# Substitutions in a minibinder against a DNA polymerase

The target is a DNA-directed DNA polymerase from Pseudomonadota, possibly a single domain of the enzyme.

Target sequence: METVAVIDFETTGLSPAMGDRATEVAVVIVADGKIVDRYQSLMNTGTRIPAFIEALTGISNTMISKAPPASEVMRALAEFVRDIPLVAHNASFDSKFLDAEWLRINQRRRQEFACSMLLARRIYPSAPNHKLGTLVRHLGLPSAARHHRALADAEMTAHLWVQMVSDIQQQYGLNTVPHEFLLALQKAPKTQMTSCVERAKCRLGL

Starting binder sequence: MSEETREKVKEVIEEIYKSGQLEKFLENLKEAAYFFVQAAWEQGVDDSDEGDEAIEALIKFIENVYELGMERLNQ

Predicted starting complex, target first:
């Protein structure tokens, strides 16, 4: 199993293009099917958190005022993840915030970003839905404590990822499961999974 | 967004701007979008590729409206 960095953000809203910023980041490093390192920080962007977001996330403007500057947190994140391939549950959301926050410090994302949600839709079609909490319950995976929401979600996504890569390896008879194969699989039309898998195995020599 | 749709949105933005309401409108748009998308996620609308695409299309449209509105405010 390749080493991956599982990322989760808490934010002030839906979109960096609408001026929203990250307020918390968590990253969990998974190596050899195990969590081997963690990074978590609140981050001060100088932007106020709307009251309804404070209520929903439990991250207050007071907490953020005491947090490290966002630029420092995002530089530390870059050093922490290095070139390790990235994973998130709903990666389109987290990649928007990662890219926007790194752009502010002139950092460009070079890693591929896989989505555990898109993969789960294809691998676990019998799950009631593909929300993180539902998948954790459906698969009997460890759930995390609630007092650091970004870290708890990143840890649950890491457990899901380990299980899912194992199930993919078994289902398709793979000796190795490179990140590039998983990126191809998450984009495969559900009705064309077998042919898409065979093309990806051939292209990657698996 | 089509060029025709973009021009119609700019016309609406200009009318809101003339009324003195554009900044508040954009703030309210962001908040309403957040609640609608959160409700859609909670109801499992994004649990299919089709639902996910629909939510992304909505977010993208709102981003475009917001960007055009901010452009007008900054003129």
């Amino acid at each position: 199993m390749e080493t991956v960095a599982v990322i989760d953000f808490e934010t002030t809203g839906l979109s960096p293009a609408m001026g929203d910023r990250a307020t918390e980041v968590a990253v969990v490093i998974v190596a050899d099917g195990k969590i081997v390192d963690r990074y978590q920080s609140l981050m001060n962007t100088g932007t106020r958190i709307p009251a309804f977001i404070e209520a929903l996330t439990g991250i207050s403007n007071t907490m953020i005022s005491k947090a490290p500057p966002a630029s420092e947190v995002m530089r530390a994140l870059a050093e922490f993840v290095r070139d390790i391939p990235l994973v998130a549950h709903n990666a389109s959301f987290d990649s928007k915030f990662l890219d926007a926050e790194w752009l502010r410090i002139n950092q460009r994302r070079r890693q591929e970003f896989a989505c555990s949600m898109l993969l789960a839709r294809r691998i676990y079609p019998s799950a009631p839905n593909h929300k993180l909490g539902t998948l954790v319950r459906h698969l009997g995976l460890p759930s995390a404590a609630r007092h650091h929401r970004a870290l708890a979600d990143a840890e649950m996504t890491a457990h899901l990822w380990v299980q899912m890569v194992s199930d993919i390896q078994q289902q398709y008879g793979l000796n190795t499961v490179p990140h590039e194969f998983l990126l191809a699989l998450q984009k495969a039309p559900k009705t064309q999974m077998t042919s898409c898998v065979e093309r990806a195995k051939c292209r990657l020599g698996l | 967004m089509s060029e025709e749709t973009r021009e119609k949105v700019k016309e609406v933005i200009e009318e809101i701007y003339k009324s003195g309401q554009l900044e508040k409108f954009l703030e309210n748009l962001k908040e309403a979008a957040y609640f609608f998308v959160q409700a859609a996620w909670e109801q499992g609308v994004d649990d299919s590729d089709e639902g996910d695409e629909a939510i992304e299309a909505l977010i993208k449209f709102i981003e475009n409206v917001y960007e055009l509105g901010m452009e007008r405010l900054n003129q």

All structures and effects here are computed rather than measured, with each outcome drawn from a comparison of predicted interfaces.

1. E63M, in helix 3 of the binder, is predicted to bind more weakly than the starting design. The glutamate hydrogen-bonds to target S15 and lies against S15, A17 and M18. Methionine still meets A17 and M18 but gives up S15. The binder also shifts: its K30 leaves target M18, its D47 gains salt bridges to target R122 and K190, and a backbone hydrogen bond to target R121 passes from binder D46 to W41. The loss of S15 may contribute, though it cannot be separated from this rearrangement. The starting design remains the parent, on which the next substitution is made.

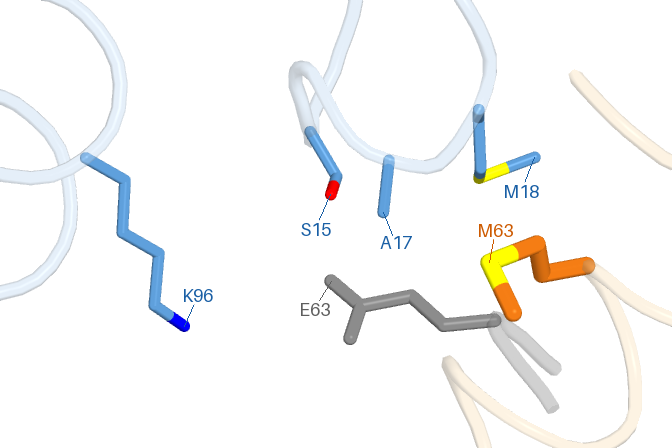
E63M beside target S15, A17, M18 and K96, with the old side chain in gray, the new one in orange and target residues in blue. Dashes in these pictures mark polar contacts in a single prediction; the text counts only contacts that most of the models share.

2. D47S, in the binder's loop between helices 2 and 3, leaves predicted binding about the same. Aspartate rests against target N129 and hydrogen-bonds to both the backbone and the side chain of H130, while the shorter serine keeps only the N129 contact. The bonds to H130 thus seem to add little in this parent, perhaps because water can satisfy the same groups. D47 is retained.

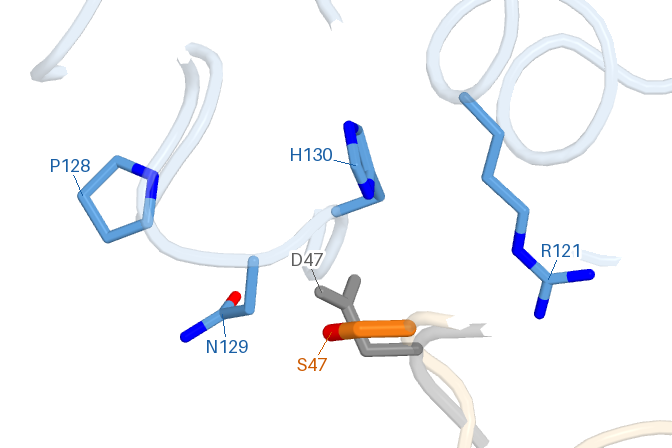
D47S with target R121, P128, N129 and H130.

3. With E31S, in helix 2, the binder is about as likely to bind as the parent, by the model. Glutamate and serine both touch target F52. That contact appears to need neither a long side chain nor a negative charge, and the substitution is not carried forward.

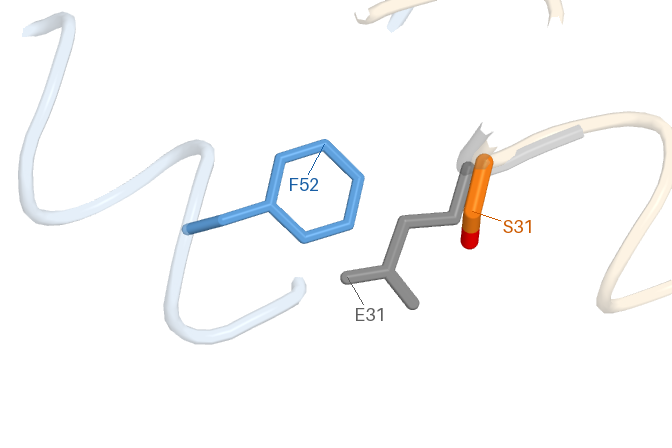
E31S next to target F52.

4. E63N is predicted to destabilize the complex. Asparagine preserves a hydrogen bond to target S15 and the contact with A17, but it is one carbon shorter and no longer fits closely against S15 or M18. Methionine and asparagine each keep a different part of what glutamate does, which suggests that this position needs reach and a polar tip together. Both also remove a charge, so that may matter too. The parent keeps E63.

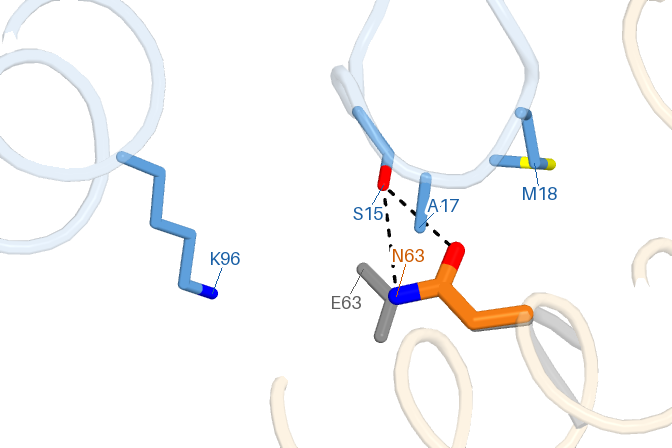
E63N with target S15, A17, M18 and K96.

5. F35M, in helix 2, makes no appreciable difference to predicted binding. Methionine lies against target F52 just as phenylalanine does. A flexible nonpolar chain can apparently stand in for the ring, so pairing two aromatic groups does not seem essential here. The parent is unchanged.

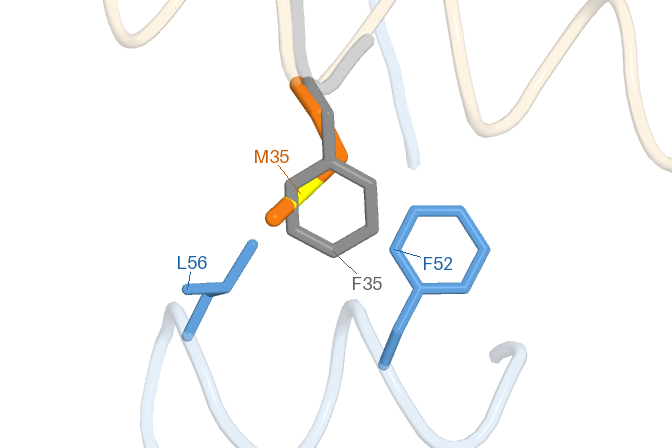
F35M near target F52 and L56.

6. A33S, also in helix 2, is neither a better nor a poorer predicted binder. Both small side chains only graze target L14, and the added hydroxyl finds no hydrogen-bonding partner on the target. With so little contact there is presumably little to gain or lose, and alanine stays.

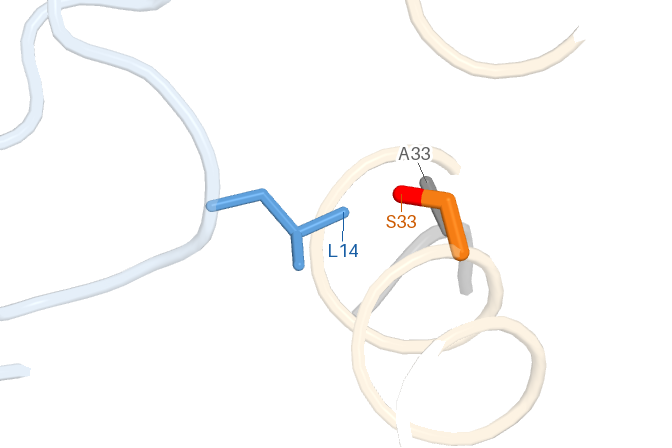
A33S beside target L14.

7. The helix 3 substitution Y66L is predicted to diminish binding. Leucine, like tyrosine, contacts target M18, and binder F35 even gains a contact with target L56, so the contacts alone do not explain the result. One possibility is that a broad aromatic face suits the sulfur-containing chain of methionine better than a branched aliphatic group does. Y66 is kept.

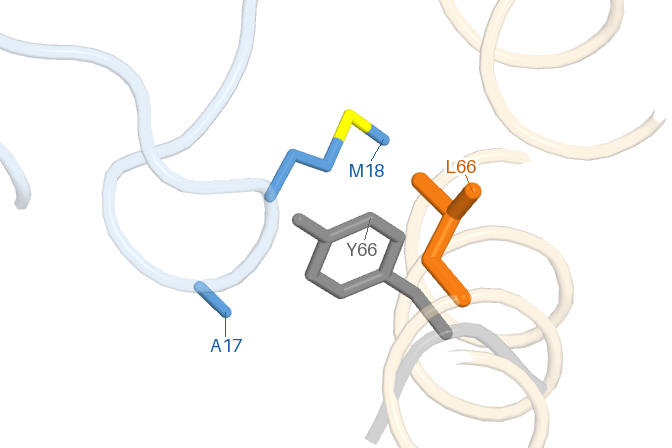
Y66L with target A17 and M18.

8. S48Y, in the binder's loop, is predicted to bind about as tightly as the parent. Serine brushes target R121, whereas tyrosine makes an equally marginal contact with target K190. The much larger side chain finds no surface to settle on, which probably explains why its bulk brings no benefit. Serine remains.

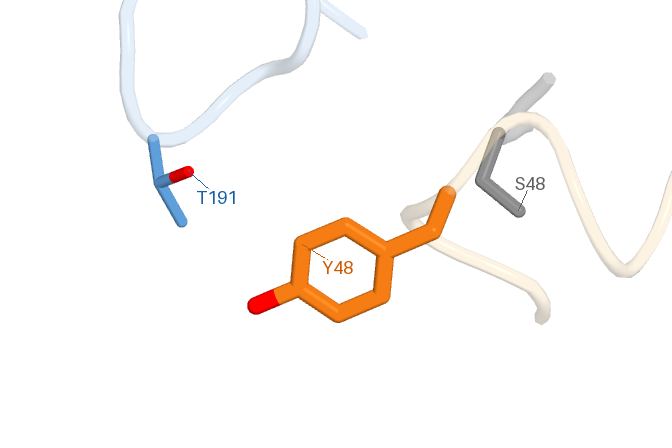
S48Y near target T191, with the old binder laid onto the new pose.

9. Y34F, in helix 2, is predicted to bind more tightly. Either ring sits among target G13, L14, F52, I53 and L56, a nonpolar patch formed where a loop meets a helix. Because the partners are the same, the likely explanation lies in the hydroxyl itself. Tyrosine makes no hydrogen bond to the target here, and taking a polar group out of water without supplying a partner is costly. Phenylalanine covers the patch without that cost. The Y34F variant becomes the parent.

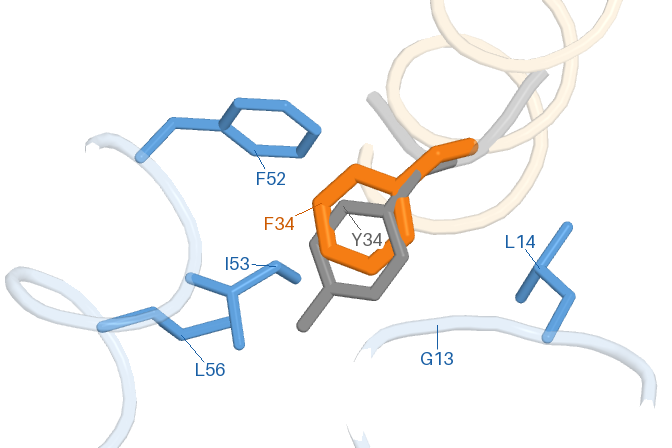
Y34F among target G13, L14, F52, I53 and L56.

10. W41R, further along helix 2, is predicted to stabilize the complex. Tryptophan leans on target L14 and uses its backbone to hydrogen-bond to target K131. Arginine keeps the backbone bond, loses the L14 contact and forms no new salt bridge, so the contacts offer no clear reason for the gain. A flexible polar chain may simply be easier to accommodate here than a rigid indole. W41R joins Y34F in the parent.

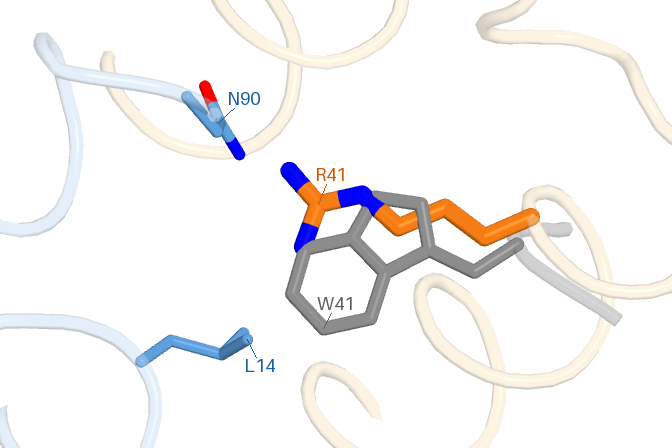
W41R with target L14 and N90.

11. I59Y, in helix 3, gives a poorer predicted binder. Isoleucine only skims target L14, M18 and K96, while tyrosine presses against L14, S15 and M18. Closer contact need not be favorable: the larger ring may crowd this target loop, or bury its hydroxyl without a partner. I59 is retained.

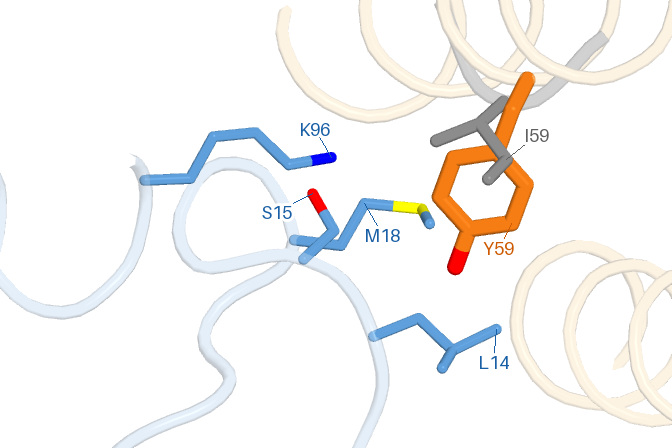
I59Y beside target L14, S15, M18 and K96.

12. The loop substitution D46T is predicted to boost binding. The backbone of D46 hydrogen-bonds to target R121, which threonine scarcely reaches, but the neighboring binder residues take over. D47 gains a salt bridge to R121 and closer contact with target H130, and the backbone of S48 now hydrogen-bonds to R121. Meanwhile binder R41 loses its backbone bond to target K131. The benefit seems to be indirect, with a neutral, β-branched residue letting the loop present its other groups more effectively. D46T is carried forward with Y34F and W41R.

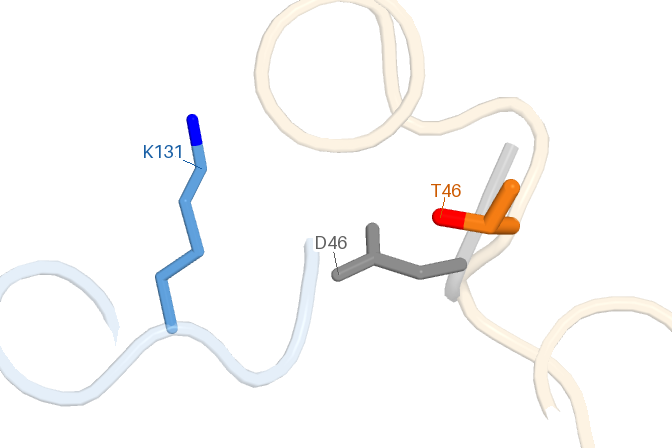
D46T with target K131.

13. K30H, in helix 2, makes the design less likely to bind, by the model. Lysine runs along target M18, hydrogen-bonds to its backbone and forms a salt bridge with target D20. Histidine still touches M18, but the backbone bond disappears and the salt bridge becomes a hydrogen bond. Being shorter and mostly uncharged at neutral pH, it probably cannot serve both polar partners as the ammonium group of lysine does. The parent keeps K30.

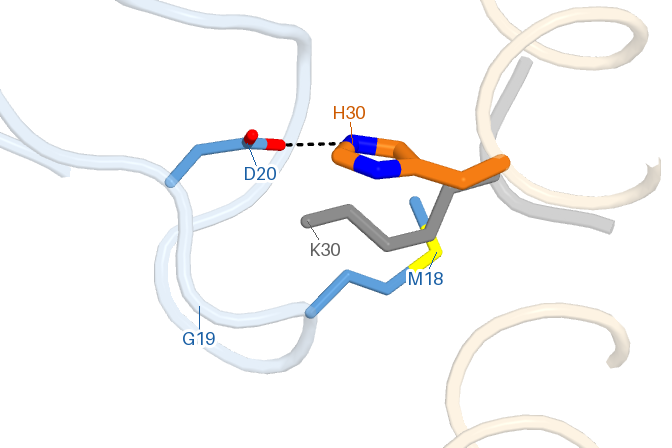
K30H near target M18, G19 and D20.

14. D52E, in helix 3, is predicted to bind more weakly. Both acids form a salt bridge with target R121, yet with glutamate that arginine loses its salt bridge to binder D47 and its hydrogen bond to the S48 backbone. These are interactions that arrive with D46T. The extra methylene plausibly disturbs the arrangement around R121, showing how a substitution can conserve charge and still upset a shared network. Aspartate stays.

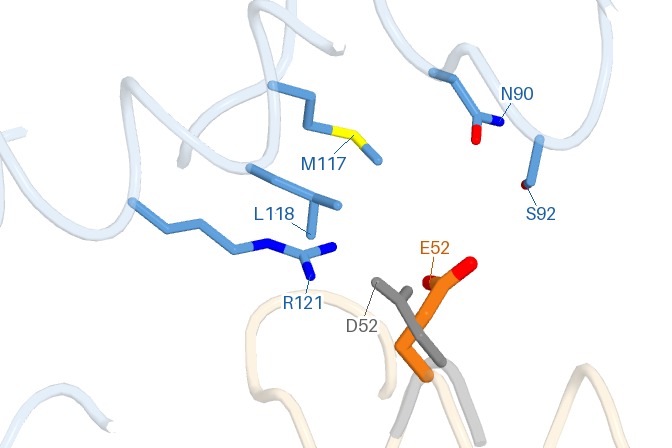
D52E with target N90, S92, M117, L118 and R121.

15. E56V, also in helix 3, is predicted to destabilize the complex severely. Glutamate pairs with target K96 in a salt bridge, whereas the short, nonpolar valine makes no consistent contact with the target. Loss of the charge pair is the likeliest cause, and the low helix propensity of valine may add to it. The substitution is not adopted.

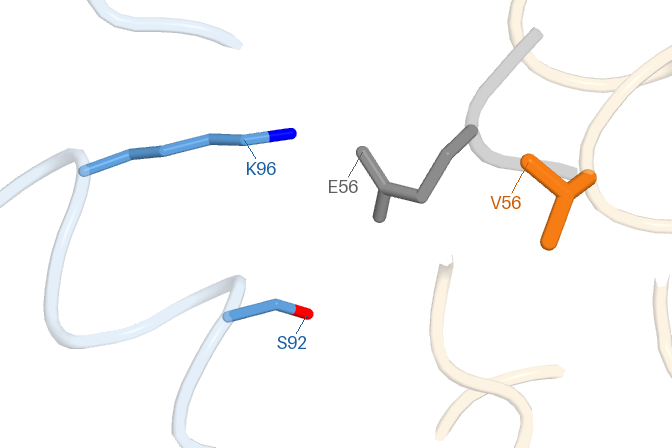
E56V beside target S92 and K96.

The best design of the series carries Y34F, W41R and D46T. It is a far better predicted binder than the starting design, and its interface is modelled with confidence.

Final binder sequence: MSEETREKVKEVIEEIYKSGQLEKFLENLKEAAFFFVQAAREQGVTDSDEGDEAIEALIKFIENVYELGMERLNQ

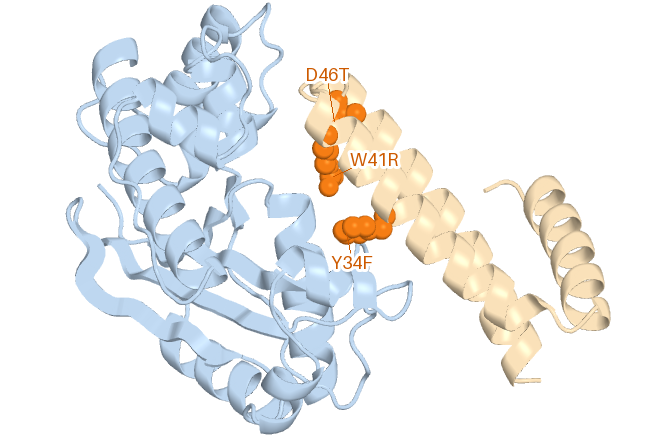
The whole final complex, with the target in pale blue, the binder in pale orange and the side chains changed by Y34F, W41R and D46T as orange spheres.

Against this target, the predictions favor a binder that combines nonpolar contact with accurately placed charges. Binder position 34 covers the patch of target G13, L14, F52, I53 and L56, where a ring without a hydroxyl is preferred. Around target S15 to D20, the favored binder residues are a long cation at 30, a glutamate at 63 that both hydrogen-bonds and fits against the loop, and tyrosine rather than leucine at 66.

The target's basic residues call for acids. Binder E56 faces target K96, and its replacement by valine brings the largest predicted loss. Binder D47, D49 and D52 gather around target R121, an arrangement that fares better with threonine than aspartate at 46, and with the shorter acid at 52. Arginine is preferred to tryptophan at binder position 41, for reasons the contacts leave open.

Binder positions 31, 33, 35, 47 and 48 each tolerate the one alternative tried in the starting design, although 47 and 48 may be less forgiving once they bond to target R121. The predictions weigh against removing the charges at binder positions 30, 56 and 63, lengthening the acid at 52, or placing a bulky tyrosine at 59.